# Swapping side chains in a minibinder against MltG

The target was the endolytic transglycosylase MltG from Tepidibacter, or possibly one domain of it.

Target sequence: MNINTTIEDTKTPSEDNSKIAMQDVVYFQVKSGQSGAQVASNLEDLGLIESSQDFLAKLKELNLENSIKANTYKLKTELSIDEIISILTK

Starting minibinder, 67 residues: SSYRIEIEPKNNSPNVTQEEFEAYAERVLREVEGELGAEEVGERIARRLVEKFPDVNFAVRARRVRA

Predicted structure:
């Protein structure tokens, strides 16, 4: 039990991977009054998504077009459309 | 190691020129560069830009670059 530990495995973490790795991060602003189409266009222009049409279609499918909240969002550059929608509508 | 900060404004606002936006963002970068890690610098710049230019869409990218 114990103790044991045995455990071993965590006695020396990899020495260089946890504090140096950085991801590209985008700070994306949604302003009050922007439409879902404008938000989608801005996301495409910034390179966060490939297709604003796909993003807007997904918003409409999920009935979230009017649920986007004005805020400044911290987004990673490799998020899916679904992940971005989730962030923008919380 | 070294890092680089990229600022990519998407200025659709008639109240702010692209040159004005970039000049302010560069000023903020110069105030804090060397003191913070890349992510912290990017976050600081983003907050200052939102305060200064609430009507501008923009991205701030921060990454480490290999020498």
């Amino acid at each position: 039990m114990n103790i044991n530990t045995t455990i071993e495995d965590t006695k020396t973490p990899s020495e260089d991977n946890s504090k140096i790795a950085m991801q590209d991060v985008v700070y994306f602003q949604v302003k009050s009054g922007q439409s879902g189409a404008q938000v989608a266009s801005n996301l495409e222009d910034l390179g966060l998504i490939e297709s604003s049409q796909d993003f807007l279609a997904k918003l409409k499918e999920l009935n979230l077009e009017n649920s986007i909240k004005a805020n400044t969002y911290k987004l990673k550059t490799e998020l899916s459309i679904d992940e971005i929608i989730s962030i923008l509508t919380k | 190691s070294s890092y680089r900060i990229e600022i990519e404004p998407k200025n659709n606002s008639p109240n702010v020129t692209q040159e004005e936006f970039e000049a302010y963002a560069e000023r903020v970068l110069r105030e804090v560069e060397g003191e913070l890690g890349a992510e912290e610098v990017g976050e600081r710049i983003a907050r200052r830009l939102v305060e200064k230019f609430p009507d501008v869409n923009f991205a701030v990218r921060a990454r480490r670059v290999r020498a």

The site considered here included the target's N-terminal strand (Ile3 to Lys11), a largely hydrophobic strand (Val25 to Gln29), nearby Thr72 and Lys74, and a helix bearing Asn42, Asp45 and Leu46. The binder, with two strands and two helices, began without a reliable placement on the target. All structures and binding effects were computed, and however plausible, none was measured.

A script made each mutant from the best design so far, called the parent sequence. Residues below belong to the binder unless marked as the target's.

## Gly42→Phe + Ala46→Tyr + Arg63→Lys

Two small residues of helix 2 became aromatic, while strand 2 kept its charge at position 63. None of the old residues had assignable contacts. Predicted affinity was essentially unchanged, and the binder's placement remained uncertain.

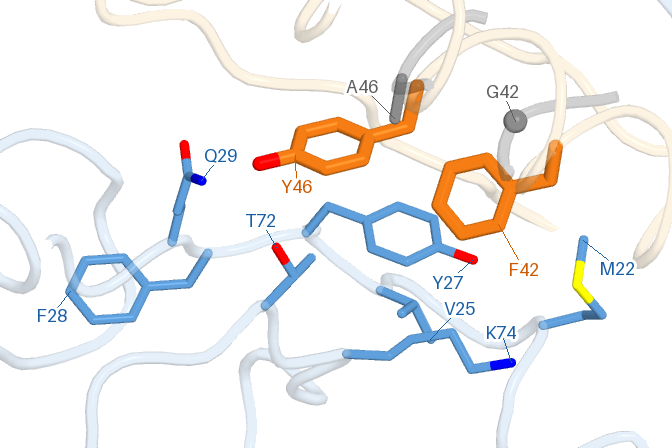
Gly42→Phe and Ala46→Tyr near target Tyr27, Phe28 and Gln29, with old side chains gray, new ones orange and target residues blue. Each close-up shows one of several predicted models, with close polar atoms joined by dashes; the description keeps to bonds found in a majority of the models.

## Ala46→Glu + Arg61→Thr + Arg63→Lys

Helix 2 gained an acid and strand 2 lost a positive charge, at positions with no known partners. This mutant scored below the parent sequence. Without a trustworthy complex, the cause was unclear.

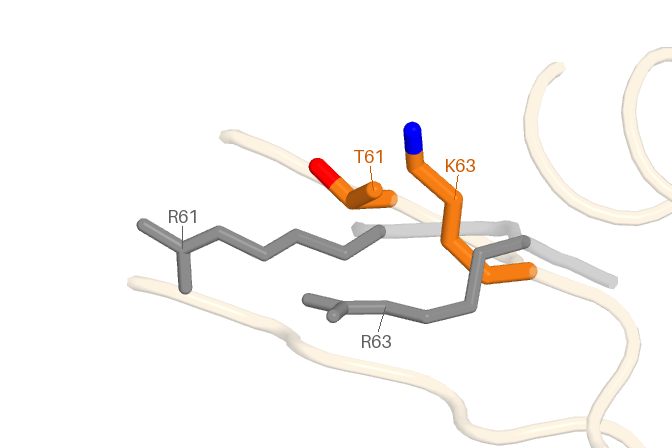
Arg61→Thr and Arg63→Lys, with no target residue close enough to draw.

## Glu22→Arg + Val50→Ala

These swaps reversed a charge in helix 1 and shortened a side chain in helix 2, neither with defined contacts. The mutant scored level with the parent sequence. Arg22 lay against target Met1 and Ile3, and Ala50 grazed target Gln29, without evident benefit.

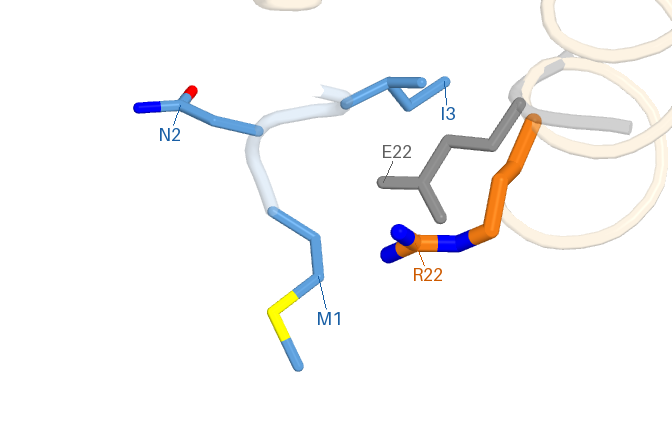
Glu22→Arg beside target Met1, Asn2 and Ile3.

## Ala38→Leu + Glu39→Tyr + Arg64→Ser

Helix 2 gained bulk and strand 2 lost an arginine, again with no earlier contacts to compare. The modelled interaction hardly changed. Tyr39 rested on target Ile20 and Ala21, while Leu38 and Ser64 found no lasting partner.

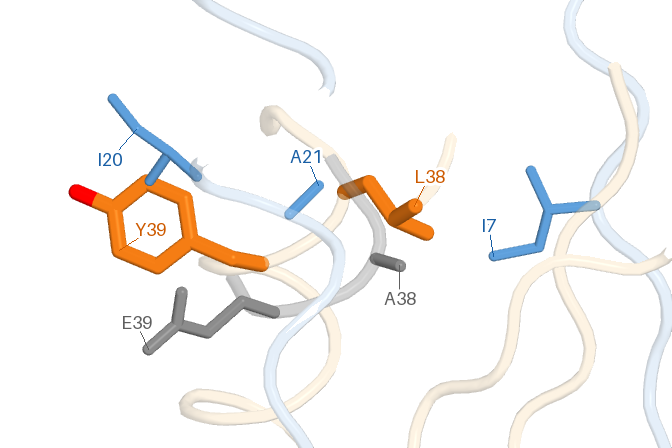
Glu39→Tyr and Ala38→Leu with target Ile7, Ile20 and Ala21.

## Asn12→Ser + Gly42→Ala

A loop residue shrank and a helix 2 glycine gained a methyl group; neither had known partners. Predicted affinity stayed about the same. Although alanine generally favors helices, the binder still had no settled position.

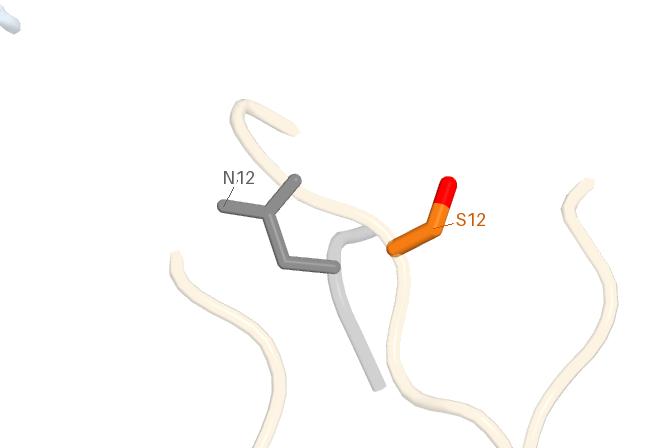
Asn12→Ser, with no target residue within drawing distance.

## Val50→His + Asn57→Leu + Val60→Asp

Valines in helix 2 and strand 2 became polar, and Asn57 in strand 2 became hydrophobic. Their original contacts were undefined. The result was roughly a tie, leaving the starting design in place. His50 met target Gln29, Leu57 lay against target Asn42, Asp45 and Leu46, and Asp60 paired its backbone with target Tyr27.

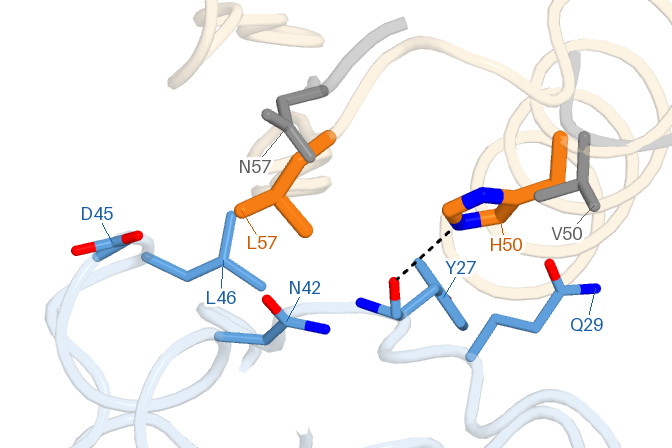
Asn57→Leu and Val50→His with target Gln29, Asn42, Asp45 and Leu46.

## Ile7→Val + Glu8→Arg + Ala46→Phe

In the still unplaced binder, strand 1 lost a little bulk and reversed a charge, while helix 2 gained a ring. The modelled interaction got stronger, and this became the parent sequence.

Phe46 nestled against target Tyr27, Phe28, Gln29 and Thr72. Arg8 lay along target Leu46 and hydrogen-bonded to its backbone, whereas Val7 had no consistent contact. Covering the partly aromatic patch plausibly helped, but no swap was isolated, and the earlier mutant containing Tyr46 had brought no gain.

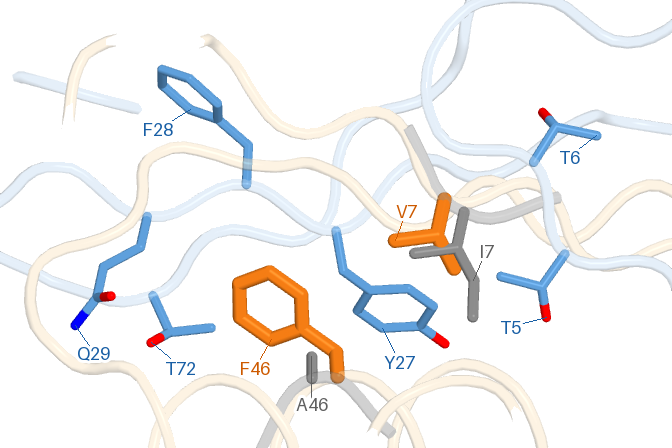
Ala46→Phe and Ile7→Val with target Thr5, Tyr27, Phe28, Gln29 and Thr72.

## Tyr3→Phe + Arg4→Glu + Gln18→Met

Arg4 in strand 1 had brushed target Asn4; neighboring Tyr3 and helix 1's Gln18 had no regular partners. Predicted affinity barely moved. Glu4 still brushed target Asn4 and Phe3 just reached target Ile7, perhaps too lightly to matter.

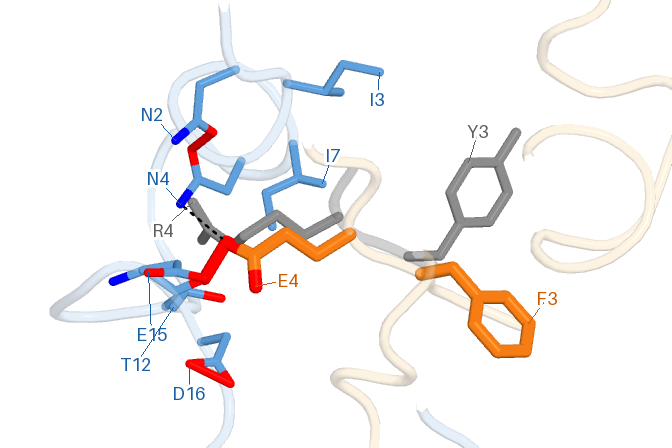
Tyr3→Phe and Arg4→Glu near target Asn4 and Ile7.

## Pro9→Ala + Glu22→Arg + Arg61→Leu

Pro9 in strand 1 and Glu22 in helix 1 had lacked stable contacts, while Arg61 in strand 2 leaned on target Val26. Predicted affinity was much higher, and all three swaps were carried forward.

The binder shifted. Ala9 packed against target Ile3 and paired with its backbone, Arg22 hydrogen-bonded to the backbone of target Asn4, and Leu61 covered target Val26. Elsewhere, Arg4 gained a salt bridge to target Glu8. Proline lacks the amide hydrogen used in strand pairing, so removing it may have helped, as may matching leucine with valine. Their separate shares were unknown.

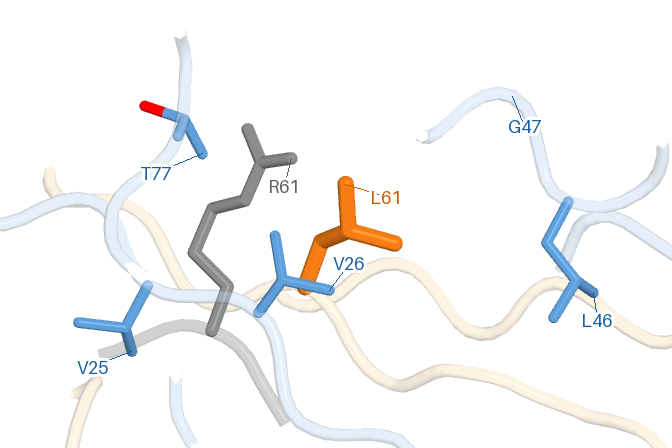
Arg61→Leu beside target Val25, Val26 and Leu46.

## Val60→Ala + Ala62→Val + Arg64→Phe

In strand 2, Val60 and Ala62 had paired with the backbones of target Tyr27 and Val25, and Arg64 had skimmed target Ala21 and Asp24. The combination was predicted to weaken binding. Both pairings survived, and Phe64 reached target Met22. Arg8 lost a hydrogen bond to target Gly47, but the contacts offered no clear explanation.

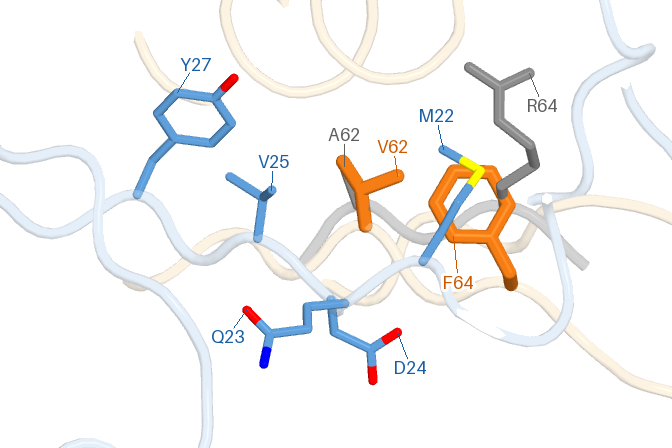
Arg64→Phe and Ala62→Val with target Met22, Asp24 and Val25.

## Glu33→Gln + Leu61→Asn

Loop residue Glu33 had sat near the like charge of target Asp9, and Leu61 against target Val26. The modelled interaction got weaker.

Gln33 removed the repulsion, while Asn61 touched target Asp24 and Val26 and hydrogen-bonded to the backbone of target Val25. A polar amide is costly to strip of water and was probably a poorer cover for valine, though contacts also changed elsewhere.

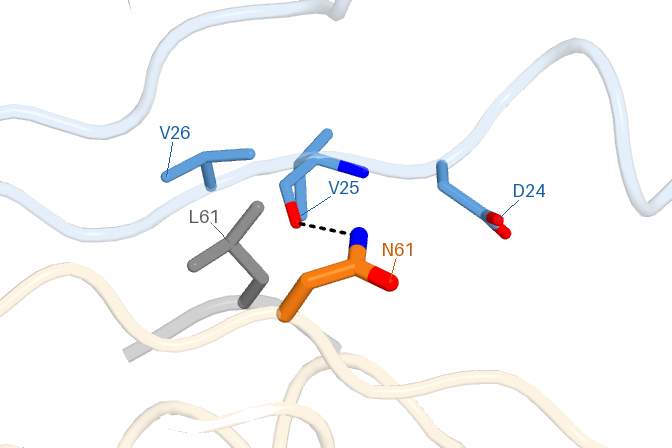
Leu61→Asn against target Asp24, Val25 and Val26.

## Ala9→Tyr + Gln18→Asn + Glu33→Gln

Ala9 had paired with target Ile3, Gln18 had touched target Met1 and Ile3, and Glu33 had been near target Asp9. This mutant scored about even with the parent sequence.

Tyr9 kept the pairing and added packing and a hydrogen bond with target Thr5, for no net gain. The tolerance of Gln33 here pointed to Asn61 as the previous mutant's likelier liability.

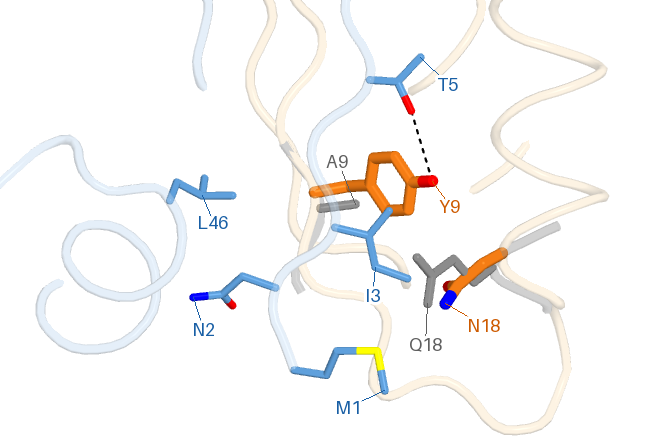
Ala9→Tyr and Gln18→Asn with target Met1, Ile3 and Thr5.

## Ser2→Leu + Arg22→Asn + Arg63→Gly

Near the N-terminus, Ser2 had grazed target Lys11 and Pro13. Arg22 had bonded to target Asn4, and Arg63 had rested on target Asp24. Little changed in predicted affinity.

Leu2 met target Glu8, Asn22 met target Ile3, and Gly63 scarcely reached target Asp24. The binder shifted, and new backbone pairing along strand 1 may have offset lost salt bridges.

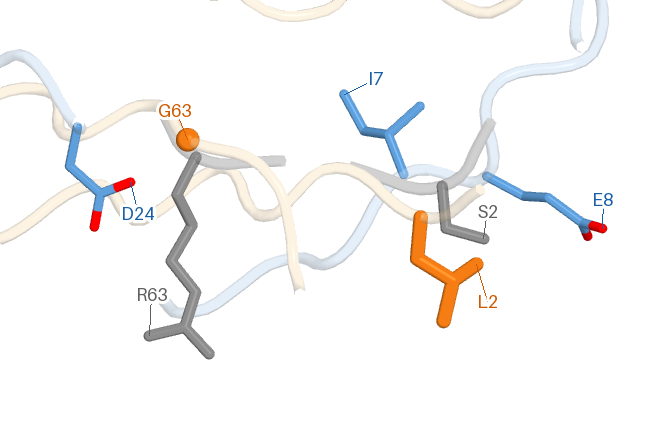
Ser2→Leu and Arg63→Gly with target Ile7, Glu8 and Asp24.

## Ser2→Asn + Ile5→Met + Ala62→Ser

Ser2 had made only glancing contacts, while strand residues Ile5 and Ala62 had paired with target Ile7 and Val25. The modelled interaction held steady. Both pairings persisted, presumably because backbone hydrogen bonds can accommodate different side chains.

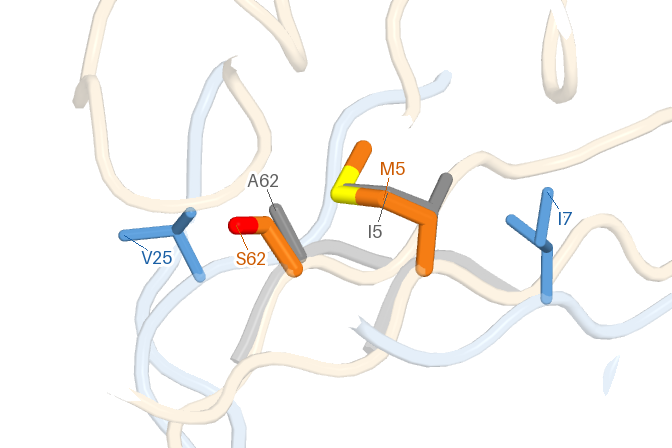
Ala62→Ser and Ile5→Met with target Val25 and Ile7.

## Phe58→Ile + Arg66→Pro

Phe58 in strand 2 had lightly touched target Tyr27, Phe28 and Leu46; Arg66 in the tail had hydrogen-bonded to the backbone of target Asn17. The mutant scored above the parent sequence and replaced it.

Ile58 kept those light contacts, and Pro66 had no steady partner. As the binder shifted, Asn57 gained contacts with target Leu46 and the backbone of target Asn42, and Pro54's backbone bonded to target Lys31, though Arg4 and Lys10 lost salt bridges. The benefit may therefore have come indirectly, through overall fit.

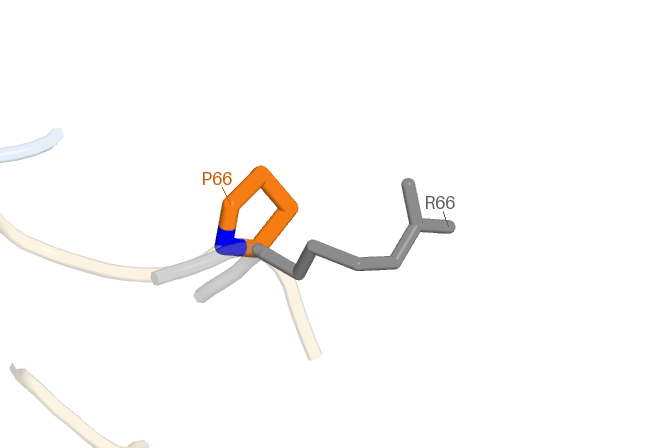
Arg66→Pro, with no target residue near enough to show.

## Tyr3→Phe + Arg22→Asp + Ala59→Glu

Tyr3 had paired with target Ile7 and touched target Asp9. Arg22 had lain against target Met1 and Ile3, and strand 2's Ala59 against target Leu46. Predicted affinity was far lower, and the binder could no longer be placed reliably.

Putting acids against hydrophobic surfaces was a plausible cause. Phe3 and Asn22 had each appeared in neutral mutants, which cast suspicion on the new charges without separating them.

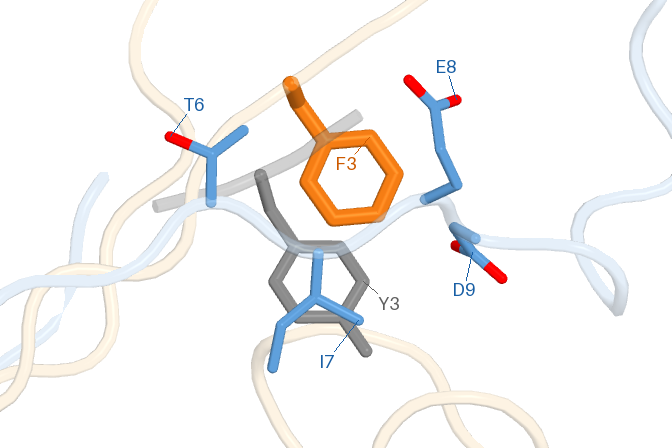
Tyr3→Phe overlaid on the earlier complex, near target Ile7, Glu8 and Asp9.

## Glu35→Asp + Arg64→Ile

Loop residue Glu35 had skimmed target Lys11, and Arg64's backbone had bonded to target Asp24. These swaps left predicted binding much as it was. Asp35 hydrogen-bonded to target Ser14, and Ile64 preserved the backbone bond, which apparently did not need arginine.

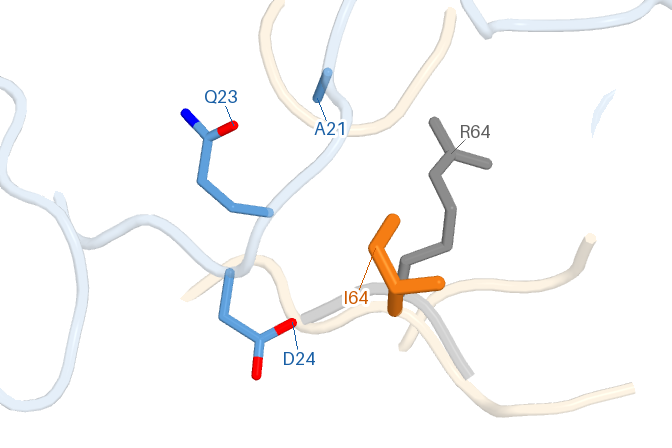
Arg64→Ile beside target Ala21, Gln23 and Asp24.

## Glu26→Arg + Val65→Leu

Neither Glu26 in helix 1 nor Val65 in the tail had held a lasting contact. Together the swaps were predicted to strengthen binding, and both were kept.

Arg26 only grazed target Ile7, and Leu65 target Thr10. New packing appeared between Tyr3 and target Lys11, Arg4 and target Glu8, and Arg22 and target Thr5. The charge reversal may have suited this acidic target strand, but the direct contacts explained little.

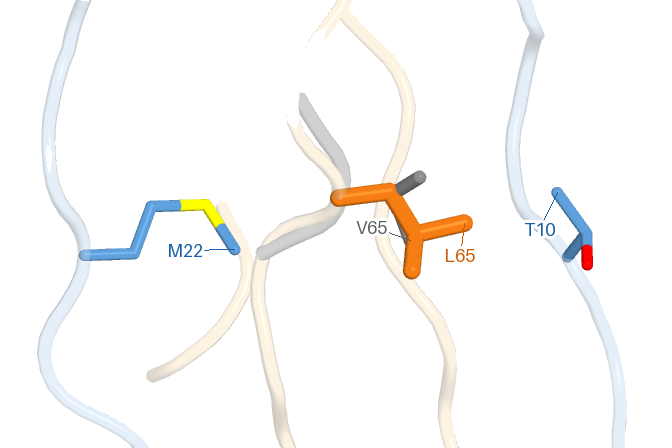
Val65→Leu with target Thr10 and Met22.

## Tyr3→Phe + Arg26→Gln + Phe46→Glu

Tyr3 had paired with target Lys11, Arg26 had brushed target Ile7, and Phe46 had covered target Tyr27, Phe28, Gln29 and Thr72. The mutant scored far below the parent sequence.

Of that patch, Glu46 retained only target Tyr27. Strand 1 also slid, leaving Phe3 paired with target Asp9. Trading a ring for a charge was the likeliest cause, consistent with the earlier Glu46 mutant, although neither tested that swap alone.

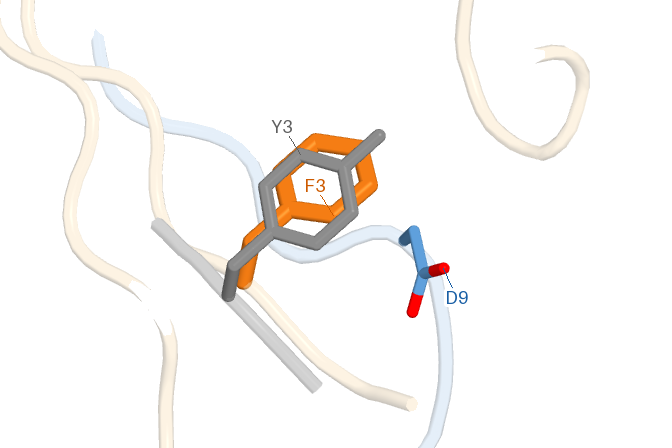
Tyr3→Phe beside target Asp9.

## The final design

The best design carried Ile7→Val + Glu8→Arg + Pro9→Ala + Glu22→Arg + Glu26→Arg + Ala46→Phe + Phe58→Ile + Arg61→Leu + Val65→Leu + Arg66→Pro. Its predicted affinity was far higher than the starting design's, and its interface was confidently modelled.

Final sequence: SSYRIEVRAKNNSPNVTQEEFRAYARRVLREVEGELGAEEVGERIFRRLVEKFPDVNIAVLARRLPA

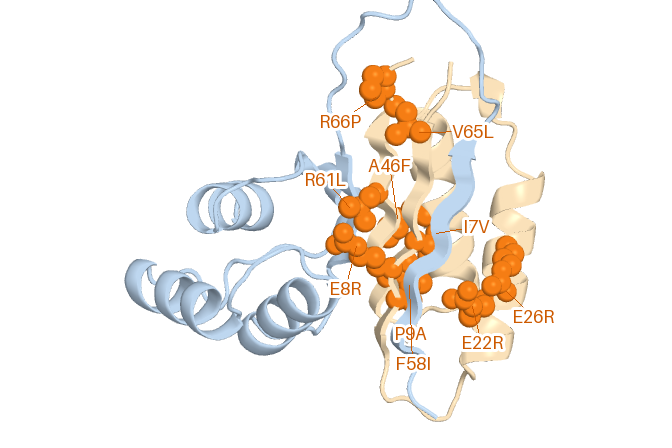
The final complex, with the target pale blue, the binder pale orange and changed side chains as orange spheres.

## What this target wants from a binder

The predictions favored backbone pairing along both binder strands. Positions 3, 5, 7, 9 and 11 ran along the target from Lys11 to Ile3, while positions 60 and 62 paired with target Tyr27 and Val25. Several tolerated different side chains, including alanine or tyrosine in place of proline at 9.

Around this framework, the favored designs placed phenylalanine at 46 on the patch around target Tyr27, leucine at 61 on target Val26, and a small alanine at 59 on target Leu46. Arg8 and Asn57 supplied side-chain hydrogen bonds to the target helix, and Arg4 and Glu39 formed salt bridges with target Glu8 and Lys74. Arginines at 22 and 26 accompanied gains, although Arg22 appeared replaceable.

The predictions disfavored mutants with glutamate at 46, a short polar residue at 61, acids at 22 and 59 together, or Ala60, Val62 and Phe64 combined. Because the swaps came in groups, each preference remained an inference, and an added hydrogen bond was no guarantee of higher predicted affinity.